# Substitutions in a minibinder against a bacterial BFN domain-containing protein

Target, a BFN domain-containing protein or one domain of it: MIEVELSSVRVDLRSNTPLILLREVQEPHRSLPIFIGGPEATAIAMAQRGYEAPRPLTHDLAVDMVRALGASIDRVVVVDLRDSTYYADIHLTSGSGNFVVSARPSDAVALAIRVSAPLFVNDELIAKEGVVVQDEEVYDEIVESPNEDPAVLDEFREFLDNINPDDFA

Starting design, a 77-residue minibinder: HKTKEEKLAELEIEKKEMLKKMGDDLLHIISMFNEVEKTGDPVIFSLFSFDWSTFKKAFPFSIKYYDQKFKEIEEEQ

Computed backbone of the complex, before any changes:
């Protein structure tokens, strides 16, 4: 298994499709790009930037439940790609034993970030699917949330006033 | 080995699928916007703000990207 880190949450600007890049911590620094859902991308990006919600989000709650049972998240491993779907294993340790939970990579990474658990990828998987990613105009880094500045609401209102519905037909 | 007409037809399908997805994304953002205005919920505001910030970059980029791809195919020898 090869240790990786989350280098960034990105968006494919051609399709507004979020992705995560899991980059090898050692040379050759290949990245495994994994397309994910918008809510999951938001959860990861907020955790990566240290945003604290007033109430626990789903991933915060999941961590709280693991801790309430006296367990910890040891590591997350992206283990396989089957039918264009990536699979991840969450490794848990408790006083009563070790457990492995299968999860979507997006959820597994979101949990790992929250507890600073190390991330890994299967050797064969990153050898086959890994790439050296340049910061290109196509995969833009998701900008830190402008937080809760009310001006964002006015900006969005103006966008809606000027949008051409035919652009979406 | 594709003809120009086949390339254009495929690109049109791809663009239409992208625009549909972005329309769905926008409808979701509008839903969060309305909920923020109704309730002032700071969690929903943060989610709205994040999704809007990505969308406002991606949408104009996608329009330009497909315009350029159509132009390239139309100008093929």
């Amino acid at each position: 298994m090869i240790e990786v880190e989350l280098s960034s949450v990105r968006v494919d600007l051609r399709s507004n499709t979020p992705l995560i890049l899991l980059r090898e911590v050692q040379e050759p620094h290949r990245s495994l790009p994994i397309f994910i859902g918008g809510p999951e991308a938001t959860a990861i990006a907020m955790a990566q930037r240290g945003y604290e919600a007033p109430r626990p989000l789903t991933h915060d709650l999941a961590v709280d439940m693991v801790r309430a049972l006296g367990a910890s998240i040891d590591r997350v491993v992206v283990v396989d790609l089957r039918d264009s779907t990536y699979y991840a294993d969450i490794h848990l340790t408790s006083g009563s034993g070790n457990f492995v939970v299968s999860a979507r990579p997006s959820d597994a990474v979101a949990l790992a970030i929250r507890v600073s658990a190390p991330l890994f990828v299967n050797d064969e998987l990153i050898a086959k699917e890994g790439v050296v990613v340049q910061d290109e105009e196509v995969y833009d880094e998701i900008v830190e949330s402008p937080n809760e500045d009310p001006a964002v609401l006015d900006e969005f209102r103006e966008f809606l006033d000027n949008i051409n519905p035919d652009d979406f037909a | 080995h594709k003809t120009k007409e086949e390339k254009l037809a495929e690109l049109e399908i791809e663009k239409k699928e992208m625009l549909k997805k972005m329309g769905d994304d926008l409808l979701h953002i509008i839903s969060m916007f309305n909920e923020v205005e109704k309730t002032g919920d700071p969690v929903i505001f943060s989610l709205f703000s994040f999704d809007w910030s990505t969308f406002k970059k991606a949408f104009p980029f996608s329009i330009k990207y497909y315009d350029q791809k159509f132009k390239e195919i139309e100008e093929e020898q």

The binder meets the site with two helices. One side of the site is a helical target surface displaying Leu153, Phe156, Phe159 and Phe168, bordered by Glu155 and Arg157. The other includes the target's Leu13 to Asn16 segment, Thr42, and the acid-rich stretch from Asp140 to Asp149.

All structures and binding effects described here are computed, not measured. Each trial makes substitutions in the reference, meaning the best binder so far.

## Trial 1

Ile29→Val, Asp51→Ser, Trp52→Glu and Ala58→Met give a large predicted loss. The variant cannot be placed reliably, so only the old contacts offer clues. Trp52 lies against the target's Phe156 and Phe159 and hydrogen bonds to its Glu155. Glutamate would remove that aromatic surface and bring acid near acid, making it a likely culprit, though the other substitutions may contribute.

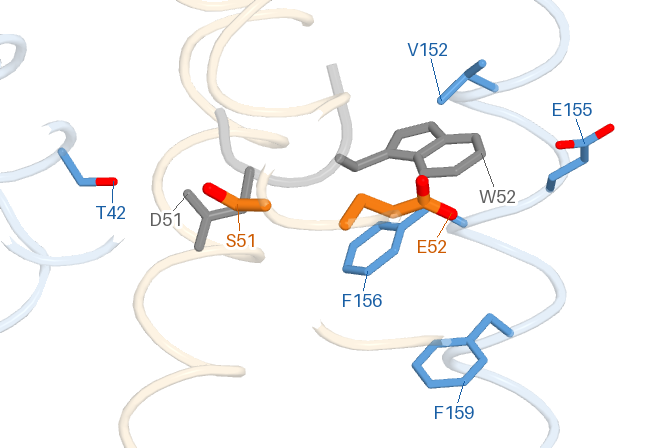
Trp52→Glu and Asp51→Ser, with old side chains gray, new ones orange, and target residues including Thr42, Glu155, Phe156 and Phe159 blue. Dashes in these pictures mark polar contacts in a single prediction; the text goes by what most predictions agree on, which may be fewer bonds.

## Trial 2

Lys21→Val, Gly23→Leu, Phe59→Val and Phe61→Ile also bring a large predicted loss, with no dependable binding geometry. In the reference, Phe59 meets the target's Asp167 and Phe168, while Phe61 covers its Leu13 and Arg14. Smaller branched side chains may fill these places poorly, and valine cannot reproduce Lys21's hydrogen bond to the target's Asn16 backbone.

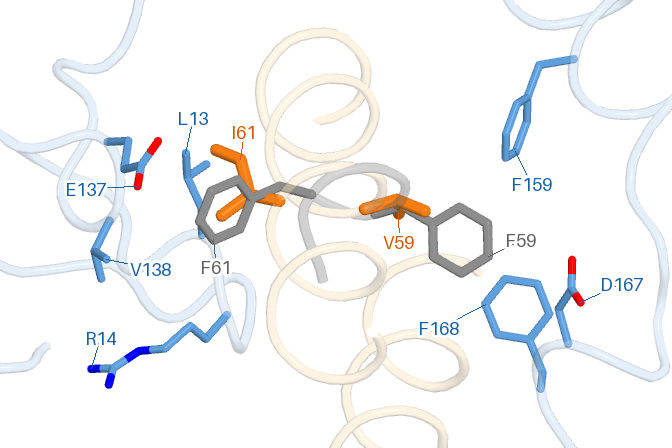
Phe61→Ile and Phe59→Val overlaid on the reference pose, with target Leu13, Arg14, Asp167 and Phe168.

## Trial 3

With Ser49→Thr, Ser53→Lys, Ala58→Ser and Ser62→Gln, the result is a predicted loss. Ser58 adds a hydrogen bond to the target's Asn16 but gives up contact with its Leu13. Thr49 drops the bond to the target's Asn147 backbone, and Gln62 bonds to the backbone of Arg14 but no longer Leu13. Lys53 only grazes the target. The new bond apparently cannot repay what is lost.

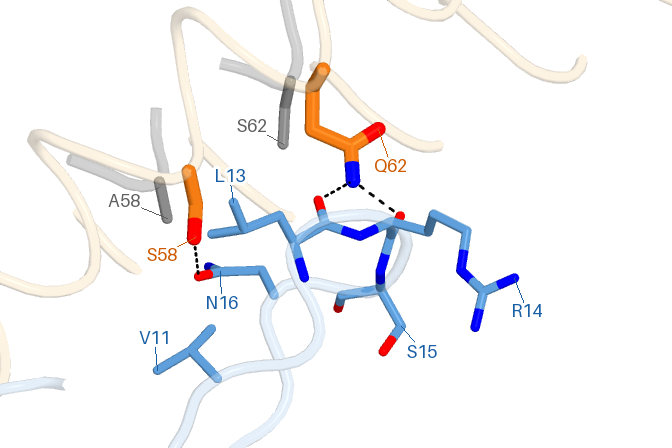
Ser62→Gln and Ala58→Ser beside target Leu13, Arg14 and Asn16.

## Trial 4

A large predicted loss follows Phe45→Val and Phe48→Gln, and the binder's placement becomes uncertain. Both original rings touch the target's Leu153, and Phe48 also reaches its Val152 and Phe156. Shrinking one and making the other polar probably leaves this hydrophobic patch poorly covered.

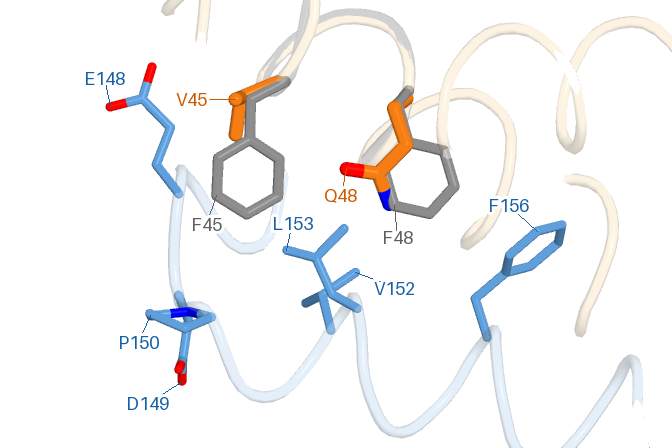
Phe45→Val and Phe48→Gln overlaid on the reference pose, with target Val152, Leu153 and Phe156.

## Trial 5

Ile30→Met, Phe33→Tyr, Phe45→Tyr and Tyr65→Phe produce a predicted loss. Met30 keeps isoleucine's partners, and the tyrosines add hydrogen bonds, Tyr33 to the target's Arg157 and Tyr45 to its Asp149 backbone. However, Phe65 loses contact with the target's Arg14, and the binder's Ser62 stops bonding to that residue's backbone. A looser hold there may outweigh the additions.

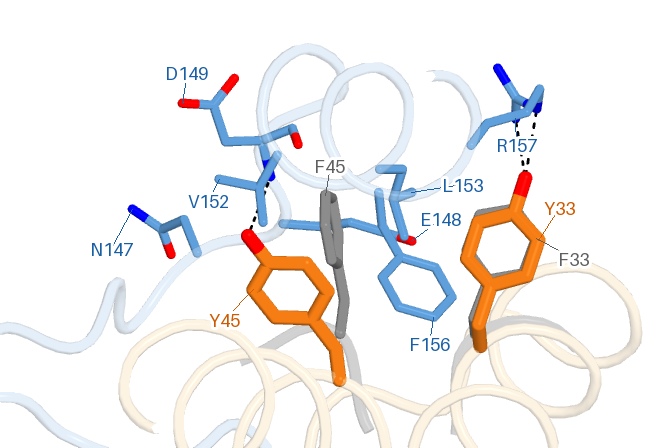
Phe45→Tyr and Phe33→Tyr near target Asp149, Leu153, Phe156 and Arg157.

## Trial 6

For Ile30→Arg, Phe45→His, Phe55→Leu and Tyr65→Leu, the predicted loss is large. No reliable complex emerges. Arginine would put a charge where Ile30 meets the target's Phe156 and Leu160, while the other substitutions shrink rings that contact its Leu153, Phe159 and Arg14. Any of these could be costly.

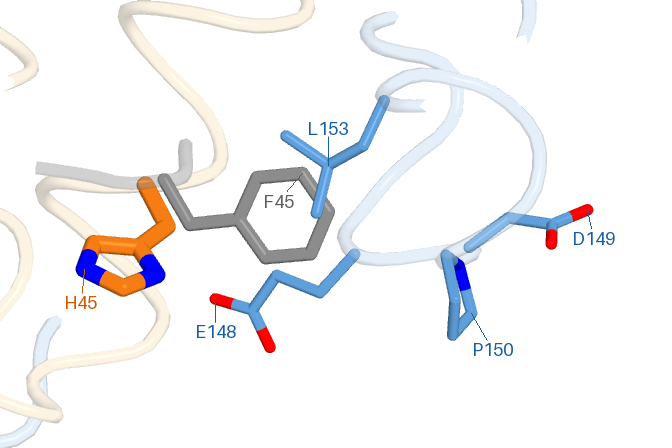
Phe45→His overlaid on the reference pose, with target Glu148, Asp149 and Leu153.

## Trial 7

Thr54→Ser and Ser62→Asn yield a predicted gain. Asn62 preserves the hydrogen bonds to the target's Leu13 and Arg14 backbone, and adds a further bond and packing against Arg14. An amide suits such a loop because it can both donate and accept hydrogen bonds.

Ser54 trades contact with the target's Val11 and Ile142 for a bond to its Asn16. Nearby, the binder's Phe50 moves from the target's Thr42 and Ala45 toward Val9 and Pro18. Either substitution could drive the gain, and both enter the reference.

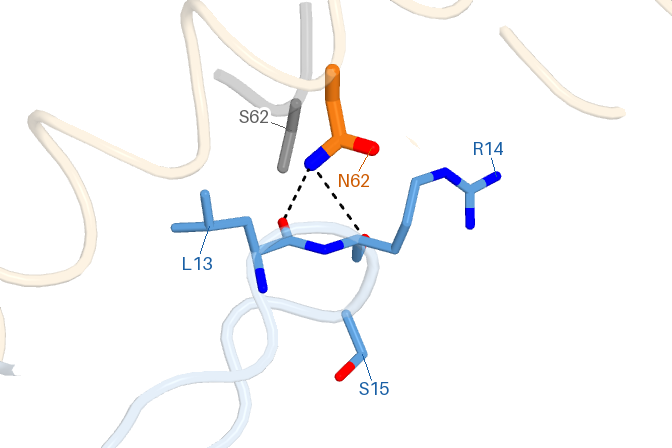
Ser62→Asn beside target Leu13, Arg14 and Ser15.

## Trial 8

Lys20→Thr, Val36→Ile, Asn62→Tyr and Tyr65→Gln cause a large predicted loss and leave the binding mode unresolved. Both Asn62 and Tyr65 engage the target's Arg14 in the reference. A bulky tyrosine at 62 is unlikely to reproduce asparagine's close backbone bonds, and glutamine at 65 removes a ring from beside the arginine.

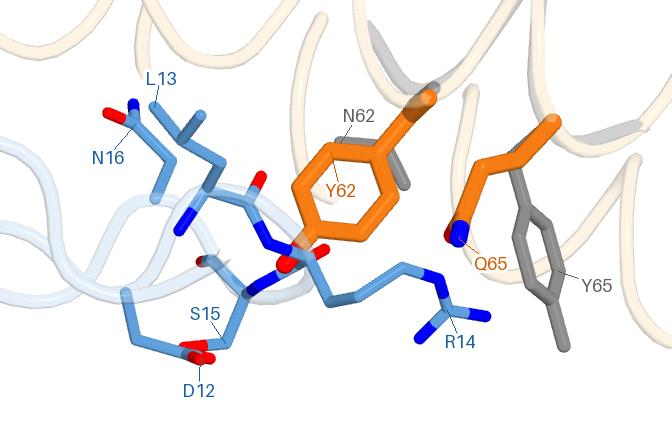
Asn62→Tyr and Tyr65→Gln overlaid on the reference pose, with target Leu13, Arg14 and Asn16.

## Trial 9

The pair Ser46→Lys and Trp52→Met gives a large predicted loss, again without a trustworthy structure. Methionine is hydrophobic, but lacks tryptophan's broad face for the target's Phe156 and Phe159 and its ring NH for Glu155. Together with trial 1, this suggests tryptophan matters here. Lysine replacing the small Ser46 beside the target's Met46 could also hurt.

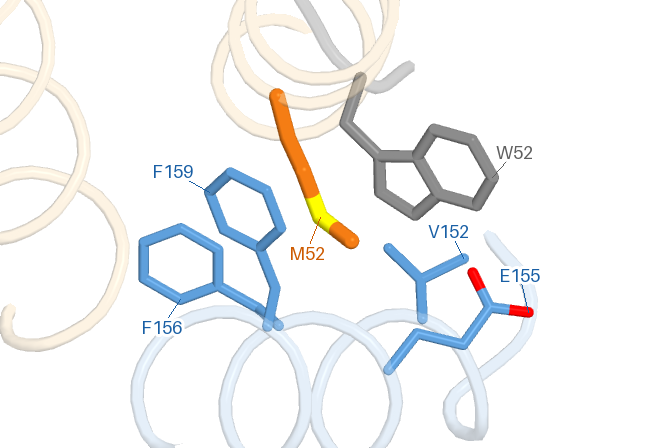
Trp52→Met among target Val152, Glu155, Phe156 and Phe159.

## Trial 10

Asp25→Thr and Ala58→Leu lead to a large predicted loss, with the binder's position left unclear. Both original residues meet the target's Asn16: Asp25 hydrogen bonds to it, and Ala58 nestles against it and Leu13. Threonine may not maintain the bond, and leucine may crowd the loop.

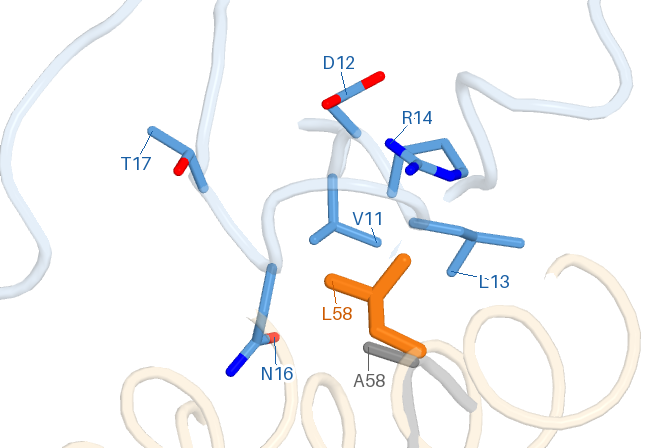
Ala58→Leu overlaid on the reference pose, with target Val11, Leu13 and Asn16.

## Trial 11

Lys20→Ser and Ser53→Glu deliver a predicted gain, and both are carried forward. The contacts do not explain it. Position 20 only brushes the target's Phe168 before and after. Ser53 has marginal contact with the target's Ile142 and Val143, whereas Glu53 sits near its Glu155, a pairing that would normally repel.

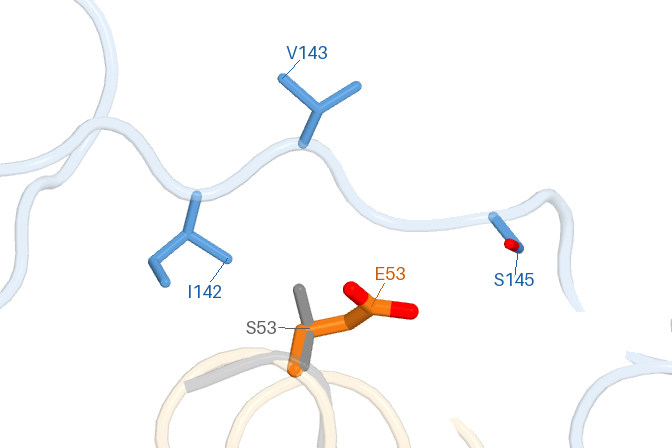
Ser53→Glu near target Ile142, Val143 and Ser145.

## Trial 12

Phe55→Leu with Phe61→His results in a large predicted loss. His61 retains the contacts with the target's Leu13 and Arg14. Leu55, however, leaves the target's Phe159 and Phe168 and merely skims its Asn16, while the binder's Trp52 loses packing against target Glu155. Giving up aromatic contacts with little in return is a plausible cause, although histidine's polarity may also count.

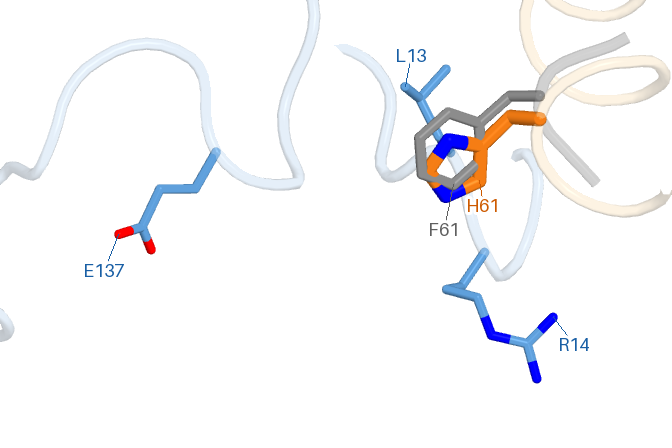
Phe61→His beside target Leu13, Arg14 and Glu137.

## Trial 13

The predicted loss from Lys21→Thr and Phe33→Asp is large, and no convincing arrangement is found. Phe33 spans the target's Leu153, Phe156 and Arg157. Aspartate might complement the arginine, but it is short and charged, a poor match for the other two. Threonine probably also forfeits Lys21's bond to the target's Ser15 backbone.

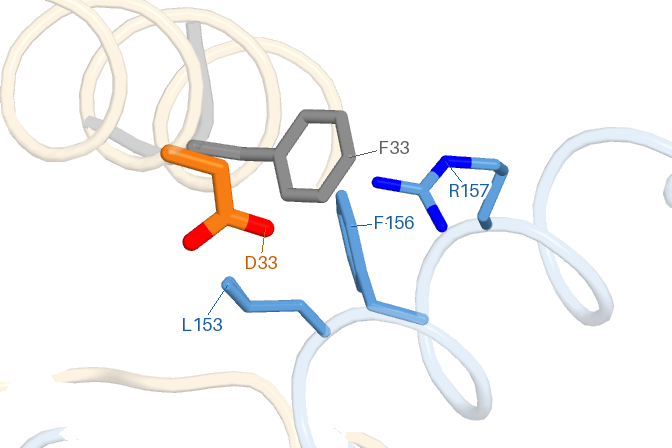
Phe33→Asp overlaid on the reference pose, with target Leu153, Phe156 and Arg157.

## Trial 14

Swapping charges through Glu53→Lys and Lys57→Glu brings a large predicted loss. Lys57 forms a salt bridge with the target's Asp140 and a hydrogen bond to its Glu141 backbone, whereas Glu57 holds no lasting contact. Lys53 hardly engages the target. The binder shifts, and its Met22 and Asp25 release the target's Asn16. Reversing the charge opposite Asp140 is the likeliest trigger.

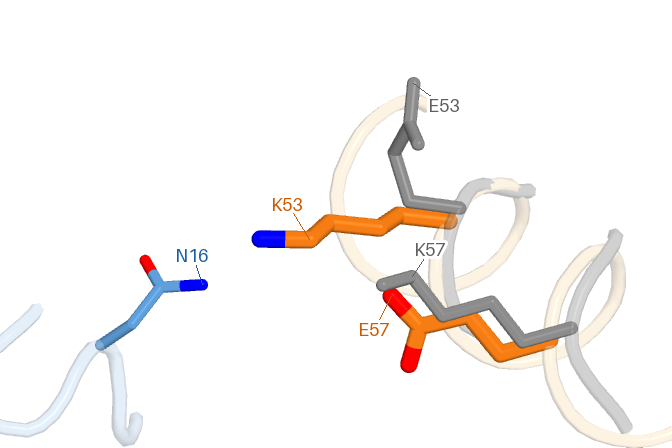
Lys57→Glu and Glu53→Lys near target Asn16, with the old binder overlaid on the new pose.

## Trial 15

Ser46→His, Leu47→Gln, Phe55→Thr and Phe59→Leu make a predicted gain, and all enter the reference. His46 exchanges serine's bond to the target's Asn147 for one to Glu144, and its ring rests against the target's Met46 and Tyr51. Gln47 keeps contact with target Thr42 but not Pro39.

Thr55 gives up the target's Phe159 and Phe168 but hydrogen bonds to its Asn16, which Leu55's side chain could not do in trial 12. Meanwhile, Leu59 keeps target Phe168 and picks up Phe159. This division of work may be why the ring at 55 can go, though no substitution is tested alone.

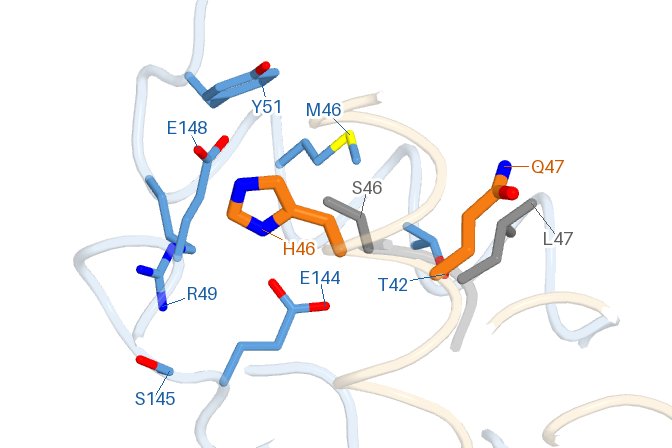
Ser46→His and Leu47→Gln near target Thr42, Met46, Tyr51 and Glu144.

## Trial 16

Phe45→Trp, Phe50→Asn, Ala58→Glu and Tyr66→Phe incur a large predicted loss. Phe50 occupies a largely hydrophobic site formed by the target's Val9, Pro18, Ala41 and Ile142, which Asn50 abandons for a bond to Asn16. Glu58 loses alanine's fit against target Leu13 and Asn16, and the binder moves. Trp45 stays on the target near Glu148 and Val152, and position 66 has little contact either way, so suspicion falls on 50 and 58.

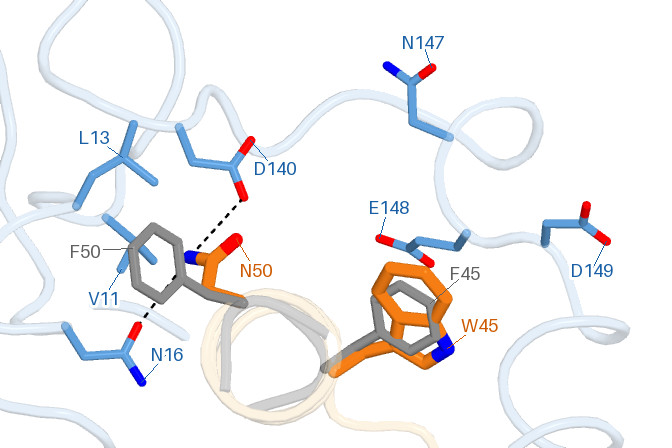
Phe50→Asn and Phe45→Trp near target Val11, Asn16 and Glu148, with the old binder overlaid on the new pose.

## Trial 17

From Leu26→Gly and His46→Val comes a large predicted loss, with no well-defined complex. Glycine removes the side chain that meets the target's Phe159 and Phe168, and tends to destabilize helices. Valine offers neither histidine's ring against target Met46 and Tyr51 nor its hydrogen bond to Glu144.

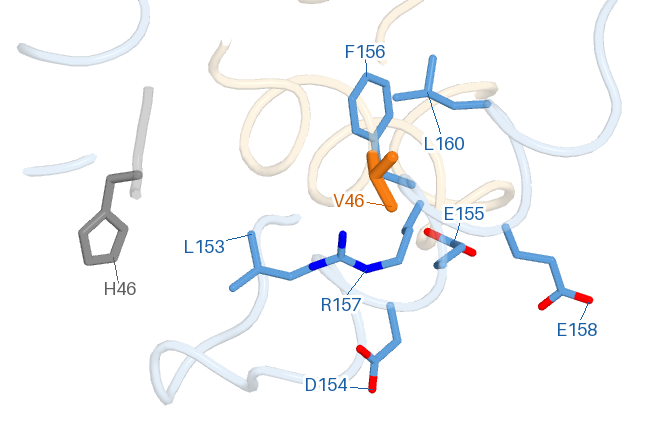
His46→Val overlaid on the reference pose, with target residues from Leu153 to Leu160.

## Trial 18

Phe45→Trp and Gln47→Glu leave predicted binding essentially unchanged, so the reference stays. Trp45 adds the target's Asn147 and Asp149 but loses its Leu153. Glu47 keeps target Thr42 and adds Pro39. These exchanges may roughly cancel, and they suggest that tryptophan was not the main problem in trial 16.

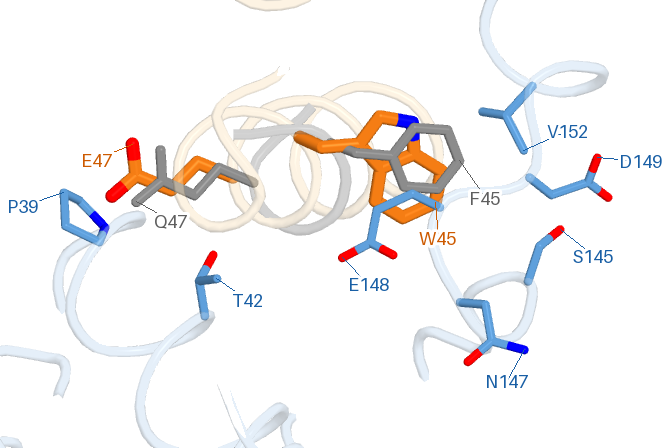
Phe45→Trp and Gln47→Glu near target Pro39, Thr42, Asp149 and Val152.

## What the target wants from a binder

The best design is the one from trial 15: HKTKEEKLAELEIEKKEMLSKMGDDLLHIISMFNEVEKTGDPVIFHQFSFDWESTKKALPFNIKYYDQKFKEIEEEQ

It carries Lys20→Ser, Ser46→His, Leu47→Gln, Ser53→Glu, Thr54→Ser, Phe55→Thr, Phe59→Leu and Ser62→Asn. Together they give a large predicted gain over the start and a confidently modelled interface.

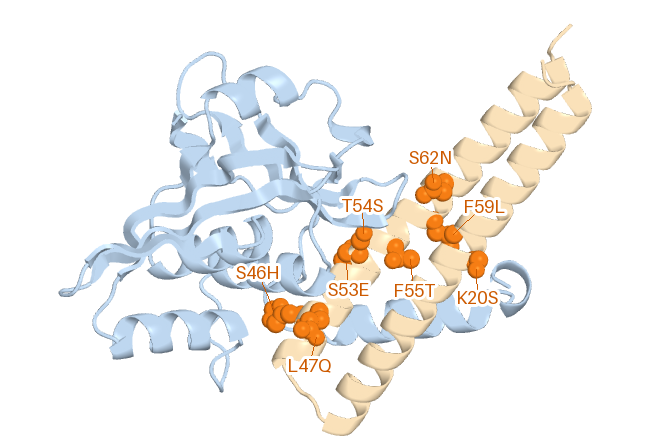
The final complex, with the target pale blue, the binder pale orange, and side chains that differ from the start as orange spheres.

Because substitutions came in groups, preferences at single positions are inferences. The predictions favor hydrophobic cover for the target's Leu153, Phe156, Phe159 and Phe168, supplied by binder Leu26, Ile29, Ile30, Phe33, Phe48, Trp52 and Leu59, with a large aromatic at 45. The binder's Phe50 fills a separate hydrophobic site, and His46 combines packing with a bond to target Glu144.

Along the target's Leu13 to Asn16 segment, they favor compact hydrogen-bonding side chains: binder Asp25, Ser54, Thr55 and Asn62. Alanine suits position 58, where every replacement accompanies a predicted loss, while Phe61 and Tyr65 lie against target Arg14. Binder Glu37, Lys56 and Lys57 provide opposite charges for the target's Arg157, Glu155 and Asp140, respectively.

The predictions argue against charged or polar replacements on the hydrophobic helical patch, bulk at 58 or 62, an acid at 57, and removing an aromatic ring without making up for its contacts.